Designing a minibinder for a molybdopterin-binding oxidoreductase domain

The target, the molybdopterin-binding domain protein of a betaproteobacterial oxidoreductase: MPGGSMTITLTAGAIALALDPDLLWDDEFAWAATEQSFTRGLTGKPIIQAALRQAGRPITLRNEDDSSAWMTRADMAQLQAWADTPDLRLTLTLRGTAYLVVFRHHDGGPFEARPLVHYADPVPADWVLATLRFMTVTE

The starting binder, 76 residues long: QSDEEIFFEYVRKFLEELKKLKKKGKLNPSAAMEAFPEYWLKLKRKISKEERKKYFKKMLKILKKVLEEIKKEKNQ

In silico complex, binder last:
């Protein structure tokens, strides 16, 4: 049974943003919980050590190309307010799964954005091309 | 019907929607931005993938001209 919209939402407190479902999860399959090291002993025998990463799965959402999945300047203003709040946790609902996330400030910054069309005196409804950078947290 | 003919068809439809909004006194930059996606997405689905980038750039130029005209008229 379809559960309804494939909508991407980002929620903190009483405020929710609806994001375009066509945003690309750029690093969906570029991460695994296993951290591994590999070396070879003197005989050439592989030596493998592995452990589970405790948290911090990256979630990078962006336009696949500049012709769809735009955000608004108003959305960016809300994202800026959230990113300016230290220790703020957000709930990112992505394809029916809720992730507890924070912005990634250490890895290129929390987001990048540019206007779809530049002109004088932009308004809150103007479309923006954006990349949003989150990582998962446990609490 | 060629991709170019489809392009002009959807440009015309977009501009006619804006003209209707203007007659109702509801045309502003927000309204133009809200209206734009419907016409672009319909155009995108009807033209070849190879031509989408070309015509998107043309649609953006039209949107920019519209926004500049709306702002100019508002300031007068």
């Amino acid at each position: 049974m379809p559960g309804g919209s494939m909508t991407i939402t980002l929620t903190a407190g009483a405020i929710a943003l609806a994001l375009d479902p066509d945003l690309l999860w750029d690093d969906e399959f570029a991460w695994a919980a296993t951290e591994q090291s590999f070396t070879r002993g003197l005989t050439g025998k592989p030596i493998i050590q592995a452990a589970l990463r405790q948290a911090g799965r990256p979630i990078t959402l962006r336009n696949e190309d500049d012709s769809s999945a735009w955000m608004t300047r108003a959305d960016m203003a809300q994202l800026q307010a959230w990113a300016d709040t230290p220790d703020l946790r957000l709930t990112l609902t992505l394809r029916g799964t809720a992730y507890l996330v924070v912005f990634r400030h250490h890895d290129g910054g929390p987001f990048e954005a540019r206007p779809l069309v530049h002109y004088a005196d932009p308004v809150p409804a103007d479309w923006v091309l954006a990349t949003l950078r989150f990582m998962t947290v446990t609490e | 019907q060629s991709d170019e003919e489809i392009f002009f068809e959807y440009v015309r439809k977009f501009l006619e929607e804006l003209k209707k909004l203007k007659k109702k006194g509801k045309l502003n930059p927000s309204a133009a931005m809200e209206a734009f996606p419907e016409y672009w997405l319909k155009l995108k689905r009807k033209i070849s993938k190879e031509e989408r980038k070309k015509y998107f750039k043309k649609m953006l130029k039209i949107l920019k001209k519209v926004l500049e005209e709306i702002k100019k008229e508002k300031n007068q």

The site on the target consists of two strand residues, Trp70 and Trp127, and nearby loops that include Asp66, Ser67, Leu116, Val117, Tyr119 and Val123. The binder meets it with helices 2 and 3. All complexes here are computer models, and every binding outcome is a prediction drawn from them. Each mutant is compared with the reference, the best design so far.

1. W40G versus the reference: the predicted advantage goes to the reference. In helix 2, Trp40 rests against the target's Ser67 and Trp70 and hydrogen-bonds to the Ser67 backbone. Glycine offers neither that surface nor a side-chain donor, which probably explains why the mutant cannot be placed reliably.

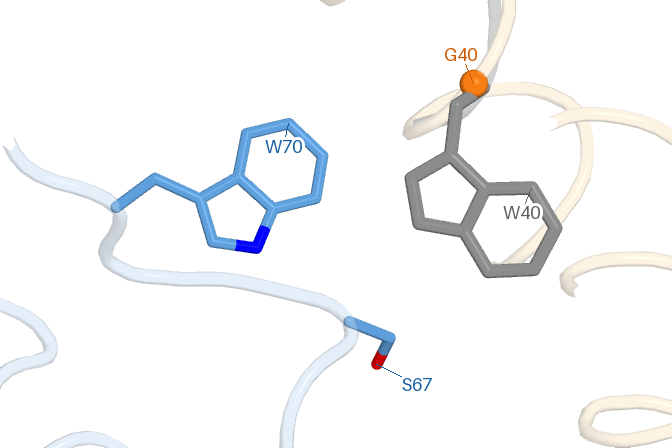
W40G overlaid on the earlier pose near target Ser67 and Trp70, with the old side chain gray, the new residue orange and the target blue. The close-ups each come from a single predicted structure, whose polar contacts are dashed; the text counts only contacts that most of the models share.

2. Grafting P37H/L60V onto the reference loosens its predicted grip. Pro37 in helix 2 touches the target's Trp70 and Trp127, while Leu60 in helix 3 touches its Leu116 and Val117. No dependable pose emerges, and the effects of the two replacements cannot be separated.

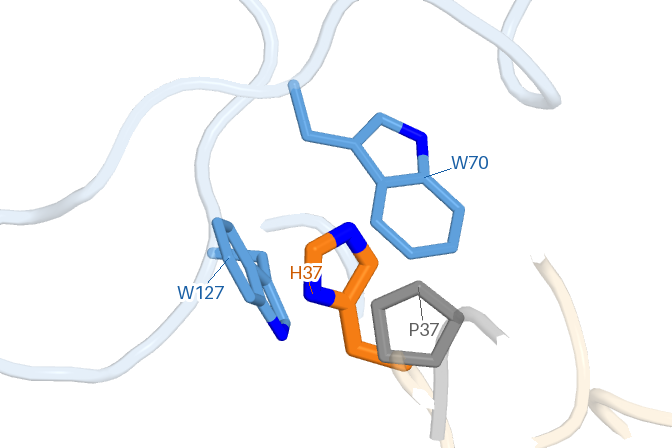
P37H beside target Trp70 and Trp127.

3. Modeled next is F56K, which appears to impair binding. Phe56 in helix 3 lies against the target's Asp66, Ser67, Trp70 and Leu116. Lysine might seem a good partner for the aspartate, but it gives up a broad nonpolar ring, and the mutant has no well-defined pose.

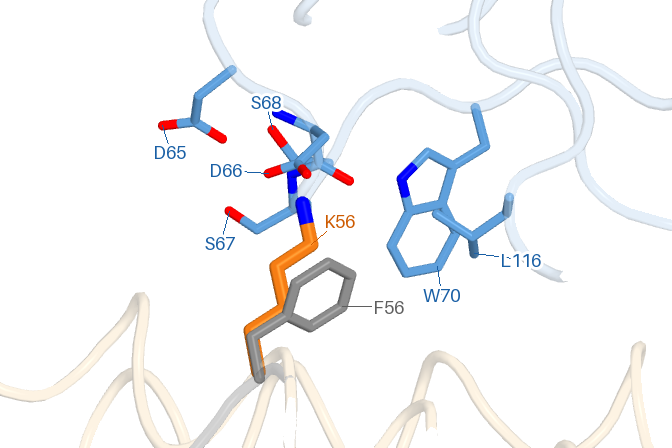
F56K overlaid on the earlier pose near target Asp66, Ser67, Trp70 and Leu116.

4. Between F56R and the reference, the prediction favors the reference. Arginine has a flat end that can stack on aromatic rings, yet the pose is again uncertain. A positive charge seems a poor substitute for phenylalanine here.

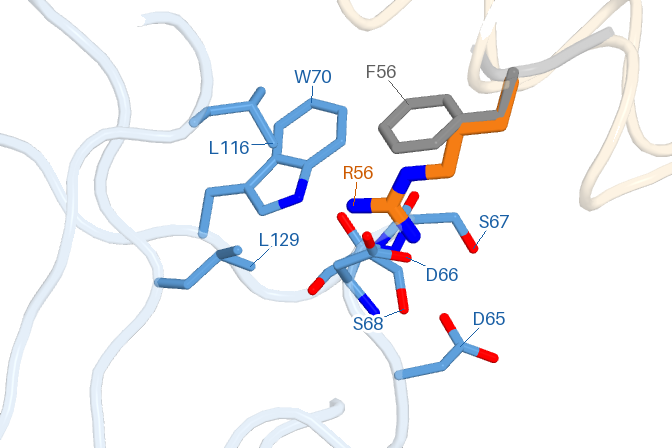
F56R overlaid on the earlier pose near target Asp66, Ser67, Trp70 and Leu116.

5. Adding P29I/L63M weakens the computed hold on the target. Pro29 in helix 2 contacts the target's Val123, and Leu63 in helix 3 its Val117. Both replacements remain nonpolar, and without a trustworthy pose the contacts cannot explain the loss.

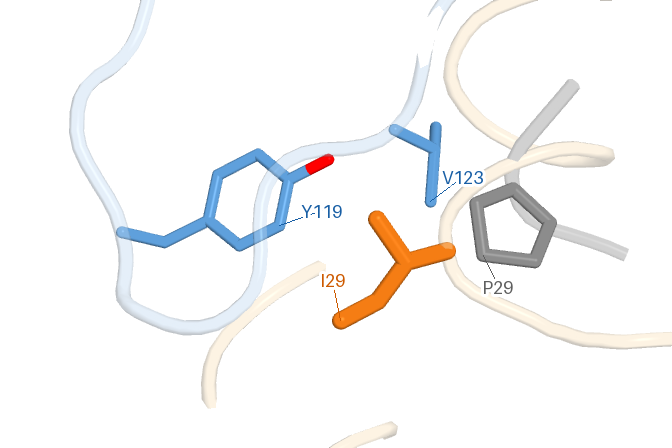
P29I beside target Tyr119 and Val123.

6. With P29W/L60V, modeled binding appears about the same. Trp29 keeps the contact with the target's Val123, reaches Tyr119 and hydrogen-bonds to Asp126. The shorter Val60 only grazes the target's Val117, which the binder's Leu63 no longer touches. Gains and losses may cancel, and the starting design remains the reference.

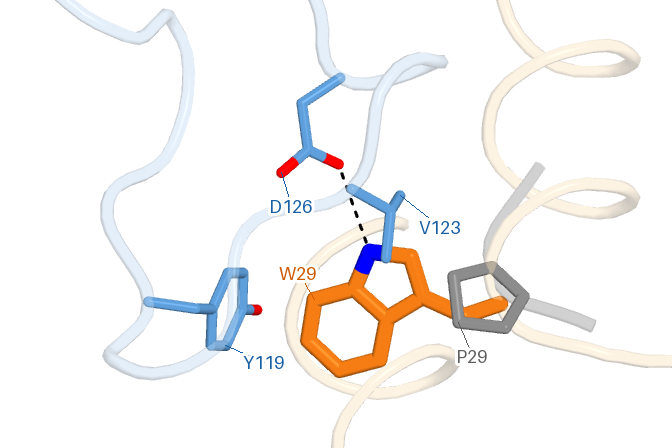
P29W beside target Tyr119, Val123 and Asp126.

7. P37G versus the reference: a large predicted advantage to the mutant, which becomes the reference. Glycine hardly touches the target's Trp70 and Trp127, where proline lay against both. Elsewhere some contacts go, while the binder's Ser30, Met33 and Lys53 newly reach the target's Val123, Val117 and Asp65, respectively. Removing the proline ring plausibly lets helix 2 settle more comfortably against the tryptophans.

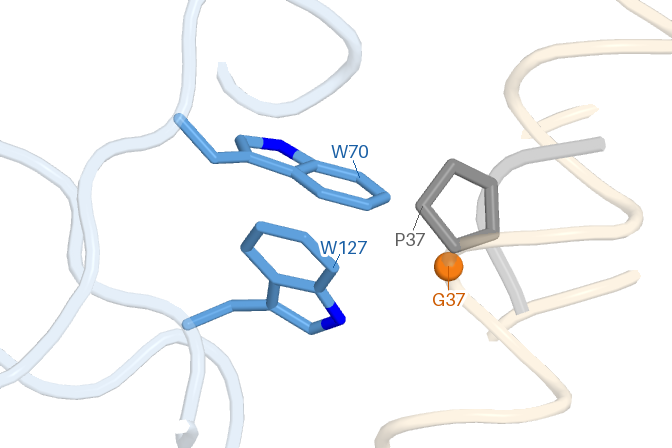
P37G beside target Trp70 and Trp127.

8. Putting F56N into the new reference greatly loosens its predicted grip. Phenylalanine spans the target's Asp66, Ser67 and Trp70, whereas the small, polar asparagine reaches only Ser67. As with lysine and arginine, the likely cost is the missing nonpolar ring.

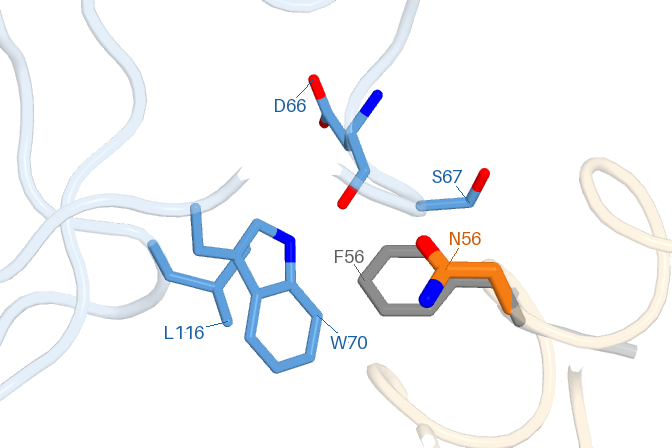
F56N beside target Asp66, Ser67, Trp70 and Leu116.

9. The next model, M33N, appears to enhance binding and is carried forward. Met33 in helix 2 lies against the target's Leu116, Val117 and Trp127. Asn33 keeps the Val117 contact and the backbone hydrogen bond to Trp127, and now touches and hydrogen-bonds to Tyr119. The binder's Ser30 also gains Tyr119, and its Leu41 gains Trp70. A well-placed amide seems worth more here than methionine's nonpolar bulk.

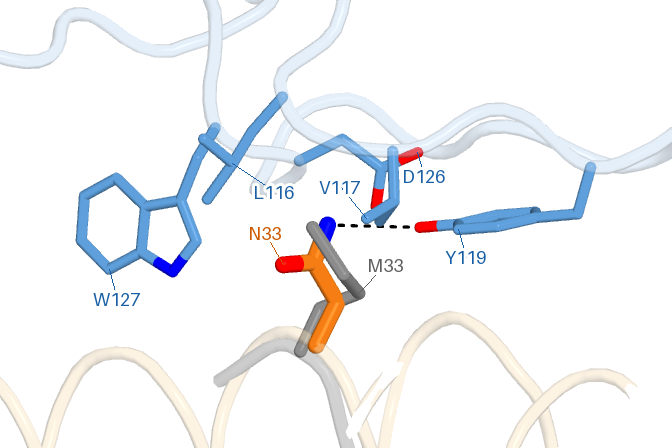
M33N beside target Leu116, Val117, Tyr119, Asp126 and Trp127.

10. G37N against the reference: the reference wins by a wide predicted margin. Gly37 just brushes the target's Trp70 and Trp127, and with asparagine no reliable pose is found. There may be little room for a side chain at this spot.

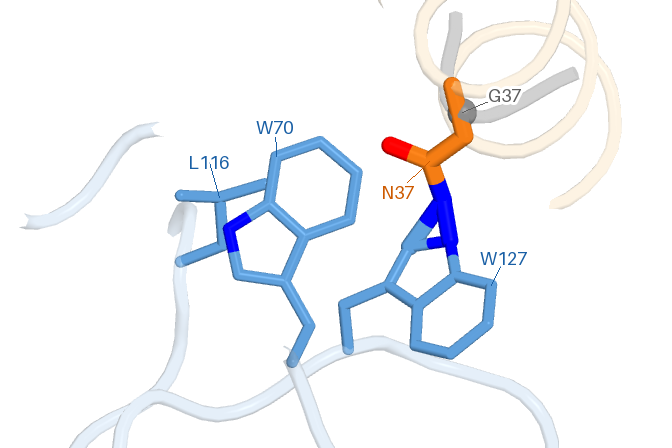
G37N beside target Trp70, Leu116 and Trp127.

11. Introducing F56P sharply weakens the computed hold. Proline cannot match phenylalanine's reach across the target's Asp66, Ser67 and Trp70, and it may also distort helix 3. The mutant's placement is unresolved.

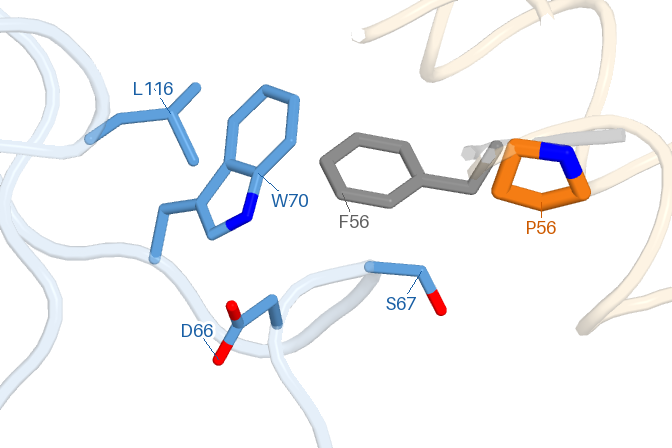
F56P overlaid on the earlier pose near target Asp66, Ser67, Trp70 and Leu116.

12. Modeling L67N suggests impaired binding. Leu67 in helix 3 rests on the target's Val117, while asparagine only skims Val117 and Tyr119. The binder's Lys64 also leaves Val117, and its Asn33 loses the hydrogen bond to Tyr119. A new salt bridge from binder Lys49 to target Glu64 apparently cannot make up for these losses.

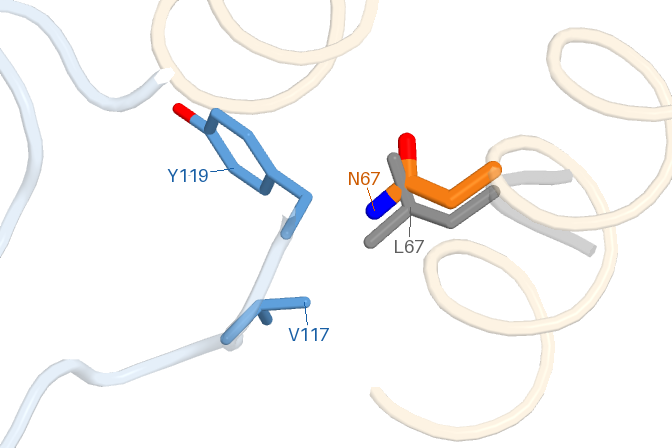
L67N beside target Val117 and Tyr119.

13. L41F versus the reference: a predicted tie, so leucine stays. Leu41 in helix 2 touches the target's Trp70, and phenylalanine extends to Trp127 as well. The added contact brings no evident benefit.

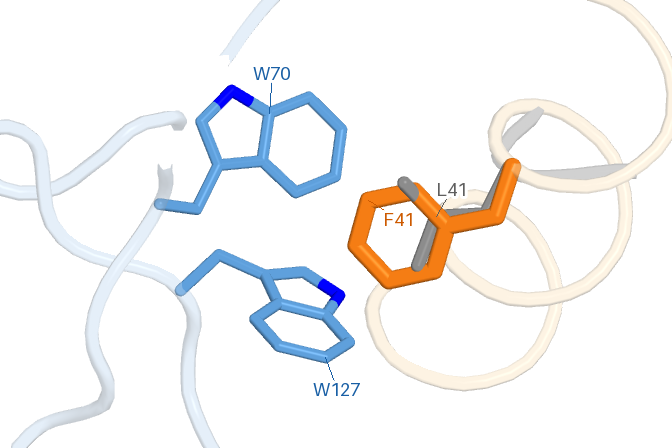
L41F beside target Trp70 and Trp127.

14. Grafting G37P onto the reference greatly loosens its predicted grip. The restored proline presses on the target's Trp70 and Trp127, and the pose shifts. The binder's Pro29 and Ser30 leave Tyr119, and Ser30 also leaves Val123, although new contacts form elsewhere. This supports the idea that bulk at position 37 displaces helix 2.

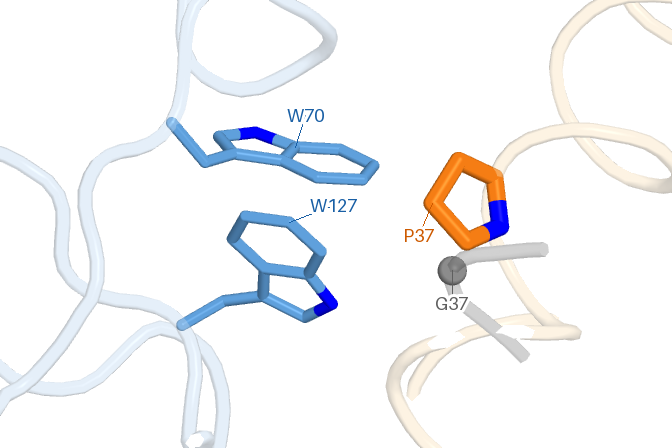
G37P beside target Trp70 and Trp127.

15. Modeled here is S30H/L60I, which appears to impair binding. Ser30 in helix 2 touches the target's Tyr119 and Val123, but histidine keeps only Val123. Ile60 meets the target's Leu116 and Val117 more fully than leucine does. As in mutant 12, the hydrogen bond from binder Asn33 to Tyr119 disappears, which may matter, though neither replacement can be singled out.

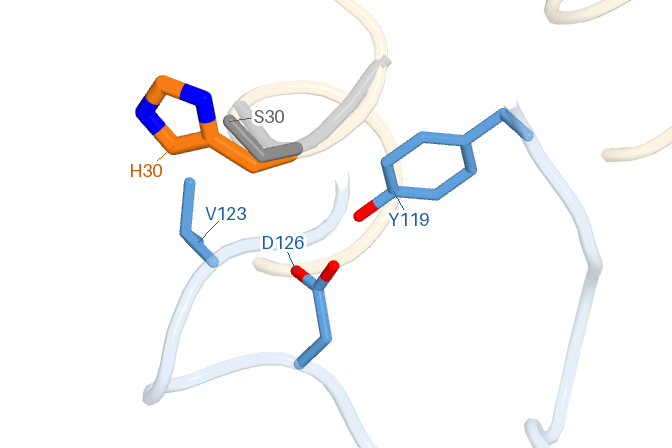
S30H beside target Tyr119, Val123 and Asp126.

16. S30P/E34L versus the reference: the predicted advantage goes to the mutant, and both replacements are kept. Pro30 retains serine's contacts with the target's Tyr119 and Val123. Leu34, also in helix 2, grazes the target's Trp127 just as glutamate does. A salt bridge from binder Lys74 to target Asp121 is lost, so the contacts do not explain the gain. More nonpolar surface may help, but neither replacement is tested alone.

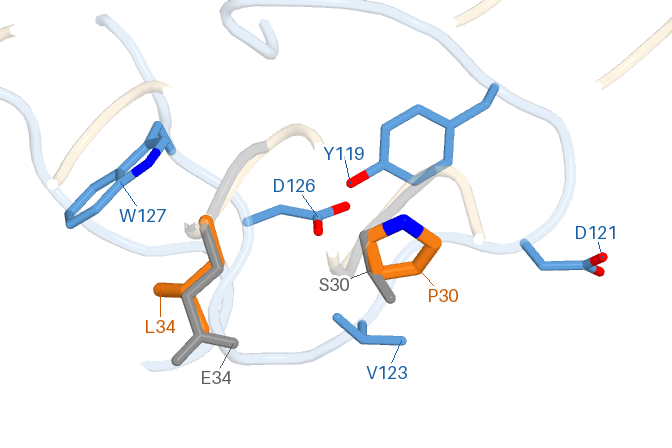
S30P/E34L beside target Tyr119, Asp121, Val123, Asp126 and Trp127.

The best design overall is mutant 16, which carries S30P/M33N/E34L/P37G. Its interface is modeled with confidence, and it is predicted to bind far better than the start.

Its sequence: QSDEEIFFEYVRKFLEELKKLKKKGKLNPPAANLAFGEYWLKLKRKISKEERKKYFKKMLKILKKVLEEIKKEKNQ

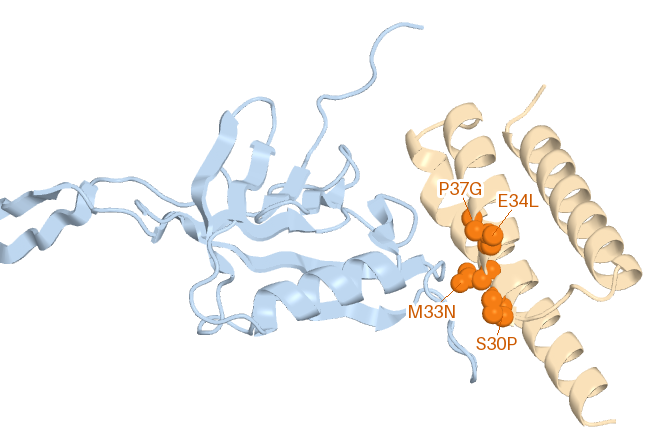
The final complex, with the target pale blue, the binder pale orange and the side chains that differ from the start as orange spheres.

The predictions favor large aromatic side chains at binder positions 40 and 56, against the target's Ser67 and Trp70, with Trp40 also supplying a hydrogen bond. They favor glycine at 37, facing the two target tryptophans, and asparagine at 33, hydrogen-bonded to the target's Tyr119. Proline at 30, against Tyr119 and Val123, and leucine at 34 are favored as a pair. The binder's Leu63, Lys64 and Leu67 cover the target's Val117, and its Phe36 and Leu41 add nonpolar contact with Trp70.

The models argue against stripping the side chain from position 40, putting charged, small polar or proline residues at 56, adding bulk at 37, or replacing Leu67 with asparagine. Extra contacts alone, as with Phe41, need not improve predicted binding.